The target is a ketosteroid isomerase-like protein from Actinomycetes, and the binder is a 91-residue minibinder.

Target sequence: MGVVDDFRRTVLEKDVPAILATLSPDITFHSPVMPKPYRSRAAVAPLLTALAEVFEDFAYTAEFDGHSTEAVRPDVGSPRHALQFTATVDGKSITGMDVLATGDDGLISEVTVLVRPLTAAHSLARLVGRRMAEA

Starting binder sequence: MKKLTKKLMVEFLKKELNEELVEKLKKGKLIDQHVMGLAYGFYNYASDYMKENPDLSEEEKEELEEAQEKIISLTQGSTEDVAEYLKKFLN

Computed backbone of the complex, before any changes:
Amino acid sequence: MGVVDDFRRTVLEKDVPAILATLSPDITFHSPVMPKPYRSRAAVAPLLTALAEVFEDFAYTAEFDGHSTEAVRPDVGSPRHALQFTATVDGKSITGMDVLATGDDGLISEVTVLVRPLTAAHSLARLVGRRMAEA
Amino acid sequence: MKKLTKKLMVEFLKKELNEELVEKLKKGKLIDQHVMGLAYGFYNYASDYMKENPDLSEEEKEELEEAQEKIISLTQGSTEDVAEYLKKFLN
């Protein structure tokens, strides 16, 4: 239900325009590889396209609801939703987590992607970087 | 520069880069994501080589492990440092 359910569904469909529609125009996207985040839908679009092409057999396997422990306002933490996934990258099993924050506009305002193990993450970095450079 | 490291890096970059991308790397115009991806890709390439060649001497294994440590260390700095290092292996 809601925007997180839309994100989950559209990621599974590999529907990049629909994924982008779940994100705030001011989205901050923390990739699993690069230290600097991607900001804006325009910046995130080629990353999502590359990720969709590189991940094989992508499936969400668990989900978690929670909230931030460091409140932006003194009386509440901000909502968080985490989606655990498995996939294959470069013939290697990879597992990871998409951590989503929703913002005041009802859209996803921040995404953090975390992955393991290291050798699969290295392959992910290589293949995504190559596809983005070729696009 | 170490002989085995150079051999493997040259082979790796030839597999990963076409002529257009080589020119972009030489001119400092390869996007950060690709530069970093090449560094991590080389790490794996060296690991795979050691697995595929278990009879490498201890000196050869140490050379490749040192190269892996070097390139990972560069990724913790700037993308420009990684790119400058990779350029040393282009024609």

The structures and the verdicts on binding described here were all computed; none was measured.

### Round 1: M36E

With M36E in place, the binder was predicted to bind the target far worse than the starting design, which served as the first reference. M36 lies on the binder's third helix, where its side chain rested against M34 in a loop of the target. The model could not place E36 dependably, so its new contacts are unknown. A likely reason is that a charged carboxylate is a poor partner for the greasy side chain of the target's M34. The starting design remained the reference.

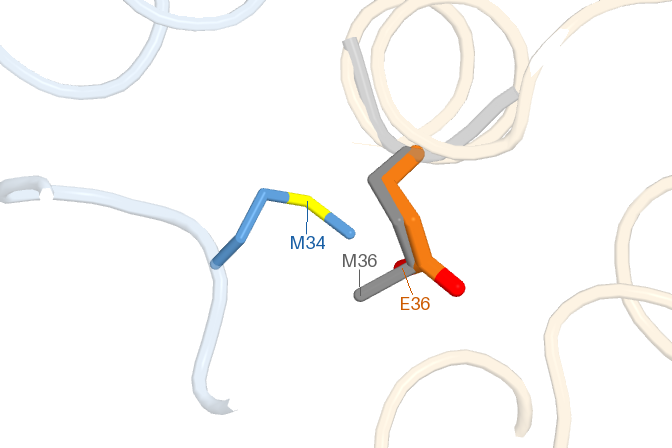
M36E, with the old side chain in gray, the new one in orange and the target's M34 in blue. Dashes in these pictures mark polar contacts in a single prediction; the description keeps to bonds found in a majority of the models.

### Round 2: H34R

Under H34R, interaction with the target was predicted to be favoured, a plain gain over the reference. Binder residue 34 also sits on helix 3, facing the target's C-terminal helix. H34 had packed against G129, R130 and A133 of the target, and R34 packed against the same three. The new side chain also brought a positive charge close to the target's R130, which should count against it if anything. The contacts therefore do not explain the gain. The design carrying H34R became the reference.

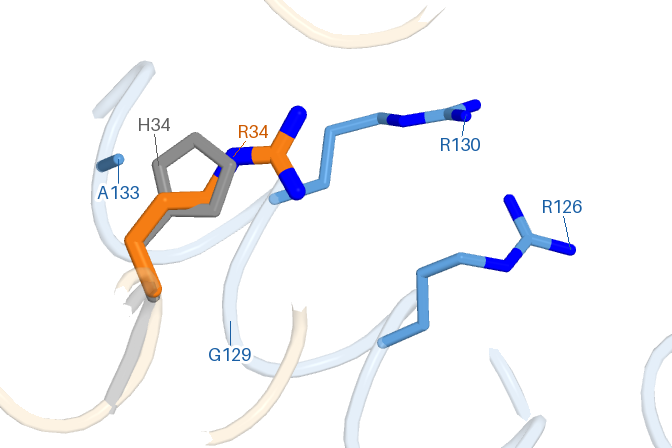
H34R beside the target's R126, G129, R130 and A133.

### Round 3: Y40N

The Y40N mutation seemed to hurt, with predicted binding falling far below the reference. On binder helix 3, Y40 had packed against the target's V33, H122 and A125. N40 still touched H122 and A125 and gained a hydrogen bond to H122, but it lost V33. Nearby, the binder's N44 gave up its own hydrogen bond to H122. The new bond thus came with the loss of another, and the asparagine probably could not replace the broad aromatic surface of tyrosine. The mutation was dropped.

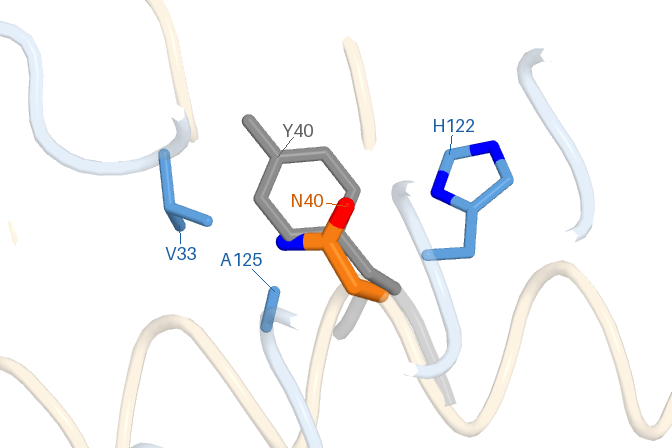
Y40N beside the target's V33, H122 and A125.

### Round 4: E16D

Variant E16D behaved as a badly compromised binder in the prediction, far behind the reference. E16, on the binder's first helix, had packed against the target's R126 and formed salt bridges with both R126 and R130. D16 kept only the salt bridge with R126. Aspartate carries the same charge on a shorter side chain, so reach is the probable shortfall: the charge was still there, but it no longer served both arginines. The reference kept its glutamate.

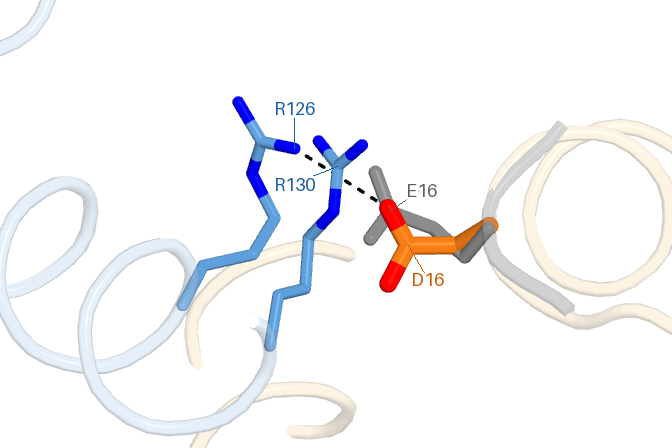
E16D beside the target's R126 and R130.

### Round 5: E16Q

Here the same position was examined with E16Q, and predicted binding to the target was strongly diminished by it. Glutamine is nearly the same size as glutamate but has no charge. In the reference, E16 paired with the target's R126 and R130; for Q16 the model offered no reliable placement. Since length was preserved, the lost negative charge is the likeliest cause, as a neutral side chain cannot form a salt bridge with either arginine. The reference was unchanged.

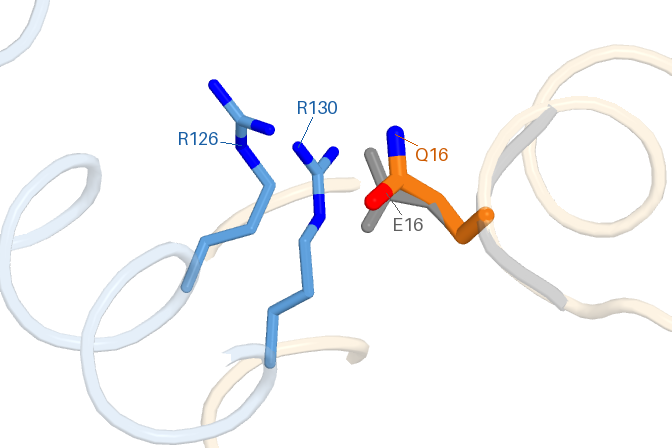
E16Q, laid onto the earlier design's pose, beside the target's R126 and R130.

### Round 6: M36Y and Y43S

With M36Y and Y43S both present, the binder's hold on the target was predicted to loosen greatly relative to the reference. Both residues are on binder helix 3. M36 had packed against the target's M34, and Y43 against the target's H122. Neither replacement could be positioned with confidence. Serine is much smaller than tyrosine and has no ring to lay against H122, which may have contributed, but the two mutations came together and the loss cannot be divided between them. Neither was kept.

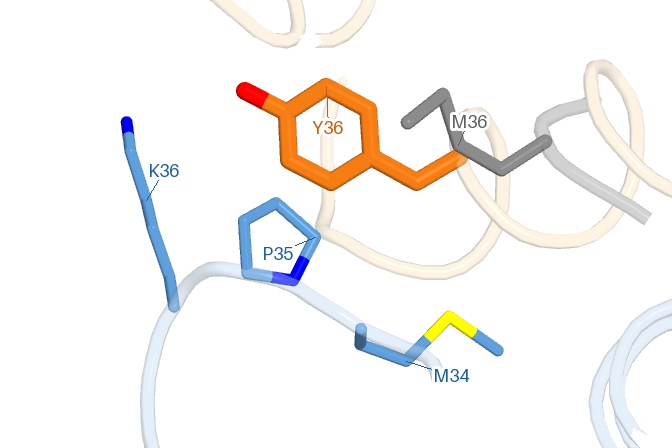
M36Y beside the target's M34, P35 and K36.

### Round 7: F12Y and I72V

With F12Y and I72V in place, the binder was predicted to bind the target worse than the reference, by a plain margin. F12, on binder helix 1, had packed against the target's R126; Y12 made only marginal contact with it. I72, on helix 4, had grazed the target's H122, and V72 made no lasting contact at all. The binder's Y40 also lost its packing against V33. The weaker contact at R126 is the more visible change, but the pair was not separated, so neither mutation can be blamed alone. The reference stood.

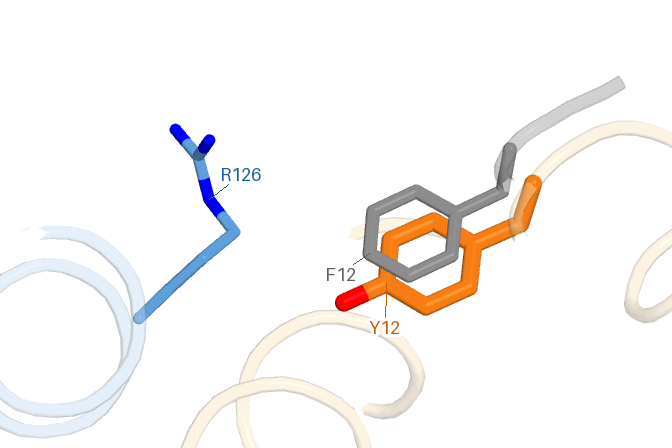
F12Y beside the target's R126.

### Round 8: I31S

Under I31S, interaction with the target was predicted to be strongly disfavoured compared with the reference. I31 sits in a loop of the binder, just before helix 3, and had packed against M132 and A133 near the end of the target's C-terminal helix. S31 had no trustworthy position in the model. Serine is small and polar, so it probably could not supply the hydrophobic surface that isoleucine had offered these two residues. I31 was retained.

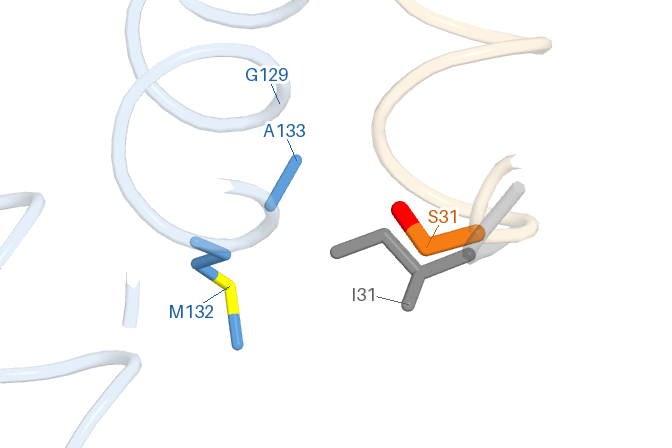
I31S beside the target's G129, M132 and A133.

### Round 9: G37D

The G37D mutation seemed to hurt badly, with predicted binding far below the reference. G37 lies on binder helix 3 and only skimmed the target's A125 and R126. The model did not settle on a position for D37. A negative charge near R126 might have been expected to help, yet the prediction went the other way. The likelier problem is bulk: glycine has no side chain, and anything larger may crowd a place where the two proteins come close. The glycine stayed.

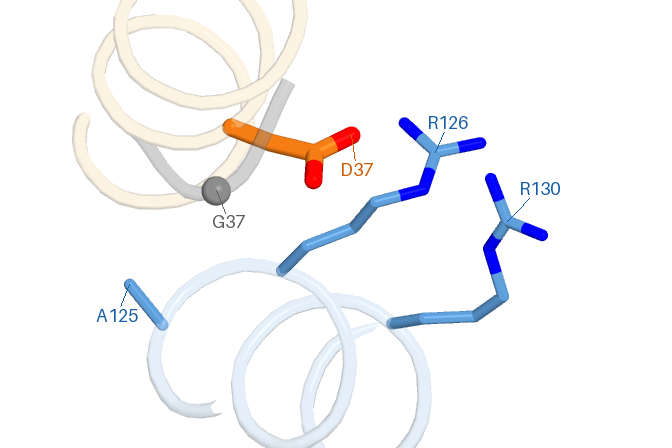
G37D beside the target's A125, R126 and R130.

### Round 10: I31L

Variant I31L behaved as a compromised binder in the prediction, plainly behind the reference. The residue is the loop isoleucine of round 8, this time exchanged for its isomer. L31 packed against the target's M132 and A133, just as I31 had. The contacts therefore do not account for the loss. Leucine has the same atoms as isoleucine but branches at a different point, so a subtler difference in fit is possible, though unproven. The reference did not change.

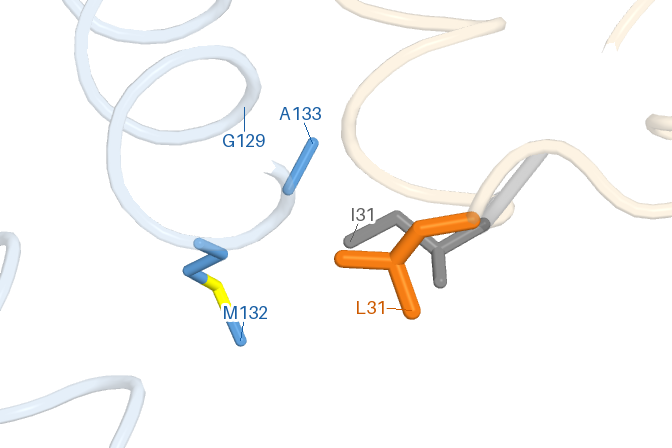
I31L beside the target's G129, M132 and A133.

### Round 11: Q33E

Here Q33E was examined, and predicted binding to the target was enhanced by it, a plain gain over the reference. Q33, at the start of binder helix 3, had packed against the target's M34 and M132 and formed a hydrogen bond to Y38. E33 kept all of this and also packed against Y38. Elsewhere, the binder's Y40 lost its packing against V33. The fuller contact with Y38 may have helped, but it is a small change to carry the whole result. Q33E joined H34R in the new reference.

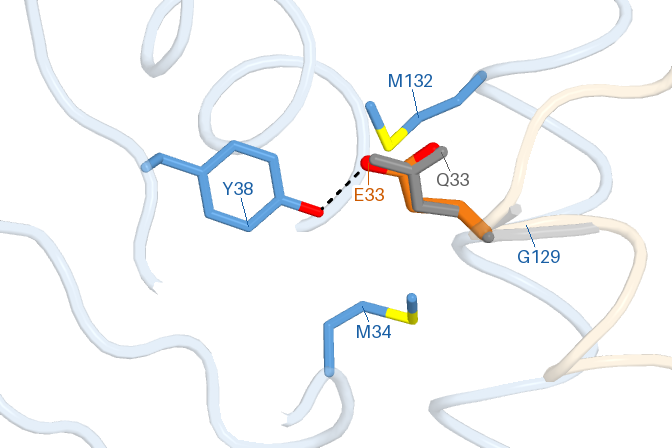
Q33E beside the target's M34, Y38, G129 and M132.

### Round 12: I31M

With I31M present, the binder's hold on the target was predicted to loosen, plainly though not drastically, against the reference. M31 packed against the target's M132 and A133, the same pair that I31 had covered. Again the listed contacts give no reason for the decline. Methionine is hydrophobic but longer and more flexible than isoleucine, and holding it in one position may carry a cost. I31 stayed in the reference.

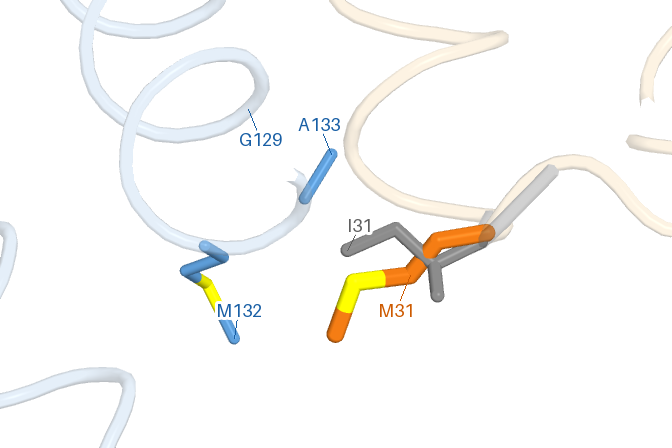
I31M beside the target's G129, M132 and A133.

### Round 13: E33L

With E33L in place, the binder was predicted to bind the target far worse than the reference. E33 had packed against the target's M34, Y38 and M132 while holding a hydrogen bond to Y38. L33 could not be located reliably. Leucine is hydrophobic enough to suit the two methionines, but its side chain cannot form a hydrogen bond, and the loss of that link to Y38 is the probable reason. The glutamate was kept.

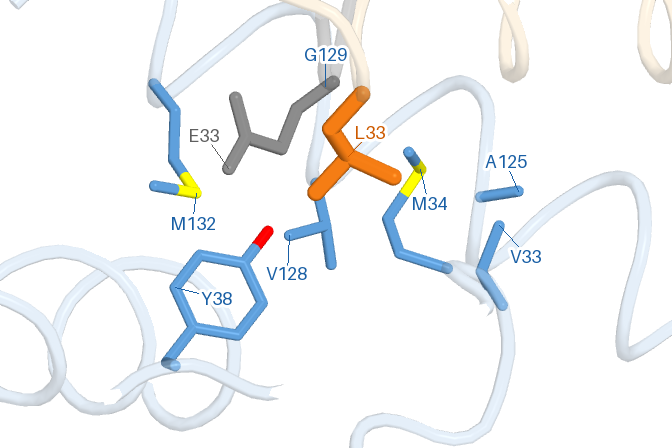
E33L beside the target's V33, M34, Y38, A125, V128, G129 and M132.

### Round 14: M36F and N44M

Under M36F and N44M together, interaction with the target was predicted to be strongly disfavoured relative to the reference. F36 kept the contact with the target's M34 and added P35. N44, further along binder helix 3, had used its side chain to hydrogen-bond to the backbone of T119 and to H122, while packing against H122. M44 packed against H122 and S123 but formed neither bond. On helix 1, F12 and E16 also lost their packing against R126. Methionine's inability to replace those hydrogen bonds is a plausible factor, but the pair was not separated. Both mutations were rejected.

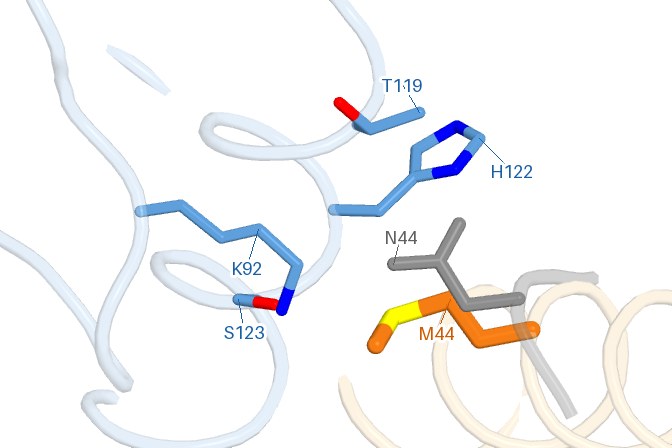
N44M beside the target's K92, T119, H122 and S123.

### Round 15: N44D

The N44D mutation seemed to hurt, leaving predicted binding plainly below the reference. D44 kept the packing and the hydrogen bond to the target's H122 but lost the one to the backbone of T119. The binder's F12 also lost its packing against R126. Aspartate is close to asparagine in size but exchanges a neutral amide for a charged carboxylate, which probably suited the T119 backbone less well. N44 remained in the reference.

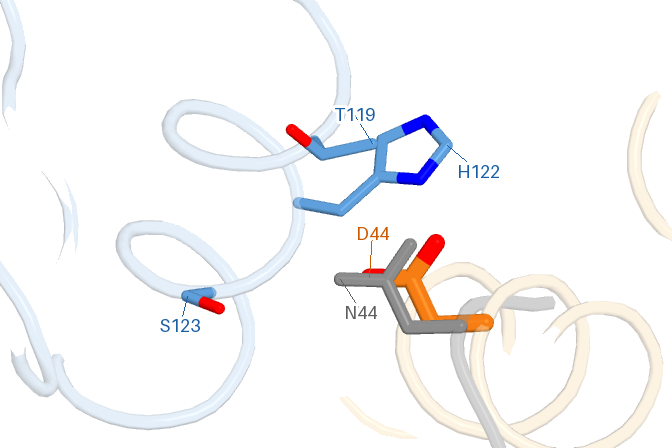
N44D beside the target's T119, H122 and S123.

### Round 16: R34Q and T79V

The variant with R34Q and T79V behaved as an improved binder in the prediction, plainly ahead of the reference. Q34 packed against the target's G129, R130 and A133, as R34 had, but without placing a positive charge near R130. Residue 79, on binder helix 5, had no lasting contact with the target before or after. Relief from that like charge may have helped, though T79V came along with it and its share is unknown. Both mutations entered the reference.

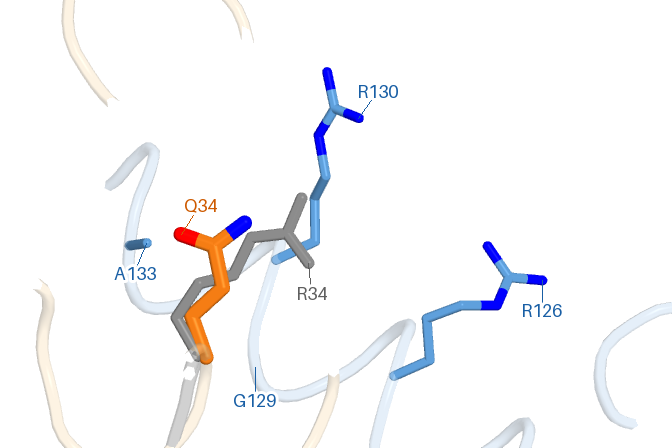
R34Q beside the target's R126, G129, R130 and A133.

### Round 17: E33T and Y40N

Here E33T and Y40N were examined together, and predicted binding to the target was greatly diminished by the pair. E33 had packed against the target's M34, Y38 and M132 and bonded to Y38; Y40 had packed against H122 and A125. The model placed neither T33 nor N40 with any assurance. Y40N alone had already done great predicted harm in round 3, so it may account for much of the loss. The effect of E33T by itself remains unknown. The reference was untouched.

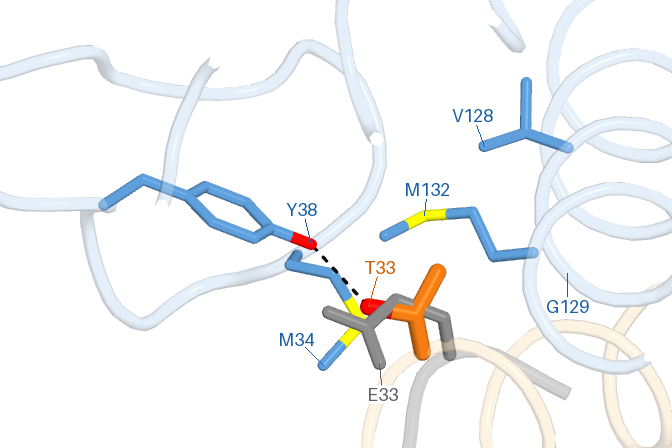
E33T beside the target's M34, Y38, V128, G129 and M132.

### Round 18: Q34L and Y40F

With Q34L and Y40F present, the binder's hold on the target was predicted to loosen greatly compared with the reference. Yet L34 packed against the same G129, R130 and A133 of the target as Q34 had, and F40 kept H122 and A125 while regaining V33. The contacts do not explain so large a loss. Each mutation removed a polar group, the amide at 34 and the hydroxyl at 40, and either absence may matter. Neither mutation was carried forward.

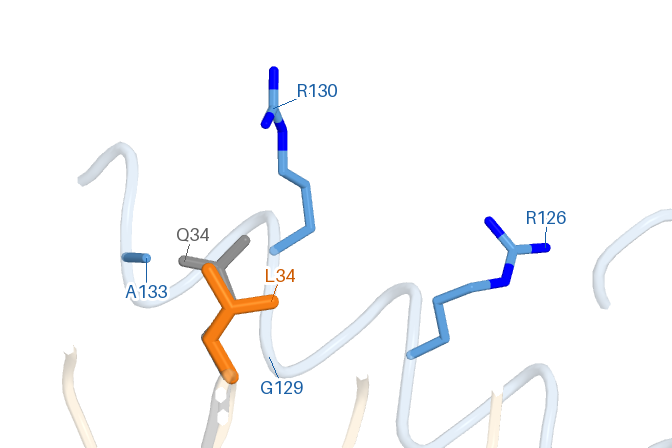
Q34L beside the target's R126, G129, R130 and A133.

### Round 19: G37L

With G37L in place, the binder was predicted to bind the target far worse than the reference. G37 had only brushed the target's A125 and R126, and L37 had no dependable position in the model. Leucine is uncharged, whereas the aspartate of round 9 was negative, yet both were predicted to do great harm. What they share is a side chain where glycine has none, so lack of space is the likeliest reason. The glycine was kept.

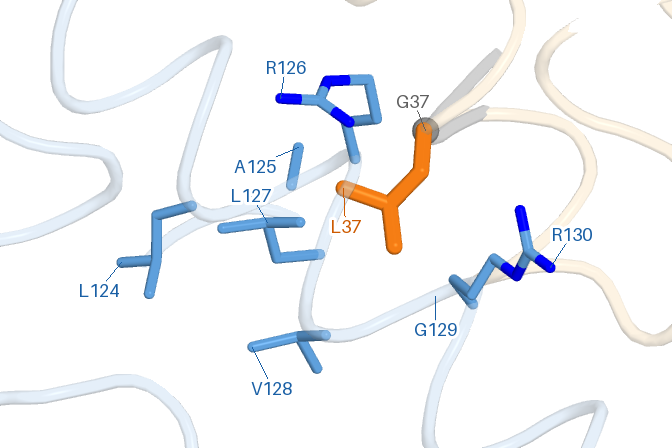
G37L, laid onto the earlier design's pose, beside the target's L124, A125, R126, L127, V128, G129 and R130.

### The best design

The best design was the reference set in round 16. It differs from the starting binder by Q33E, H34Q and T79V, and was predicted to bind far better.

Final binder sequence: MKKLTKKLMVEFLKKELNEELVEKLKKGKLIDEQVMGLAYGFYNYASDYMKENPDLSEEEKEELEEAQEKIISLTQGSVEDVAEYLKKFLN

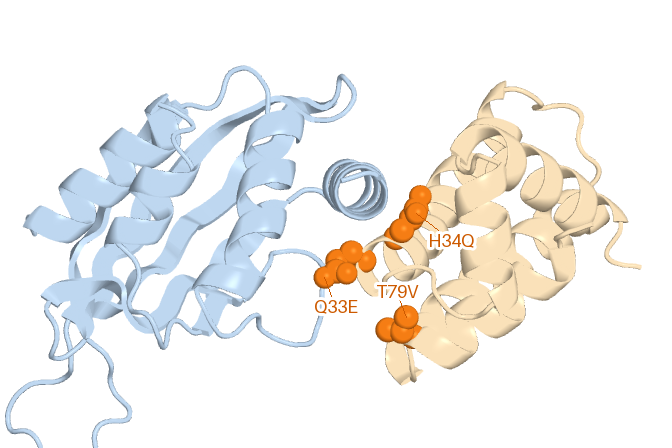
The whole final complex, with the target in pale blue, the binder in pale orange and the side chains that differ from the start as orange spheres.

### What this target wants from a binder

The predictions favor a binder whose third helix lies against the target's C-terminal helix and the loop around M34 and Y38, with its first helix supplying a negative charge to the arginines.

At position 16, they favor glutamate. The target's R126 and R130 call for both charge and reach: aspartate was too short and glutamine lacked the charge. F12 packs beside it on R126, but its replacement by tyrosine was tried only alongside another mutation.

At position 31, isoleucine is favored against the target's M132 and A133. Serine was much worse, and even leucine and methionine fell short, so hydrophobicity alone is not enough.

At position 33, a side chain that can hydrogen-bond to Y38 while packing on the methionines is favored, with glutamate ahead of glutamine and leucine far behind. At position 34, arginine surpassed histidine, and glutamine did better still, though with T79V beside it. Leucine there failed only in company with Y40F.

Y40 and N44 serve the region around H122. Asparagine was a poor substitute for the tyrosine, and phenylalanine is doubtful, having been tested only in a pair. N44 is best left alone, since aspartate lost the bond to the T119 backbone. Y43 also packs on H122, but its loss was never tested separately.

At position 36, methionine suits the target's M34 and glutamate should be avoided; the aromatic replacements came only in failed pairs. Position 37 should stay glycine, because both side chains tried there were predicted to be very damaging.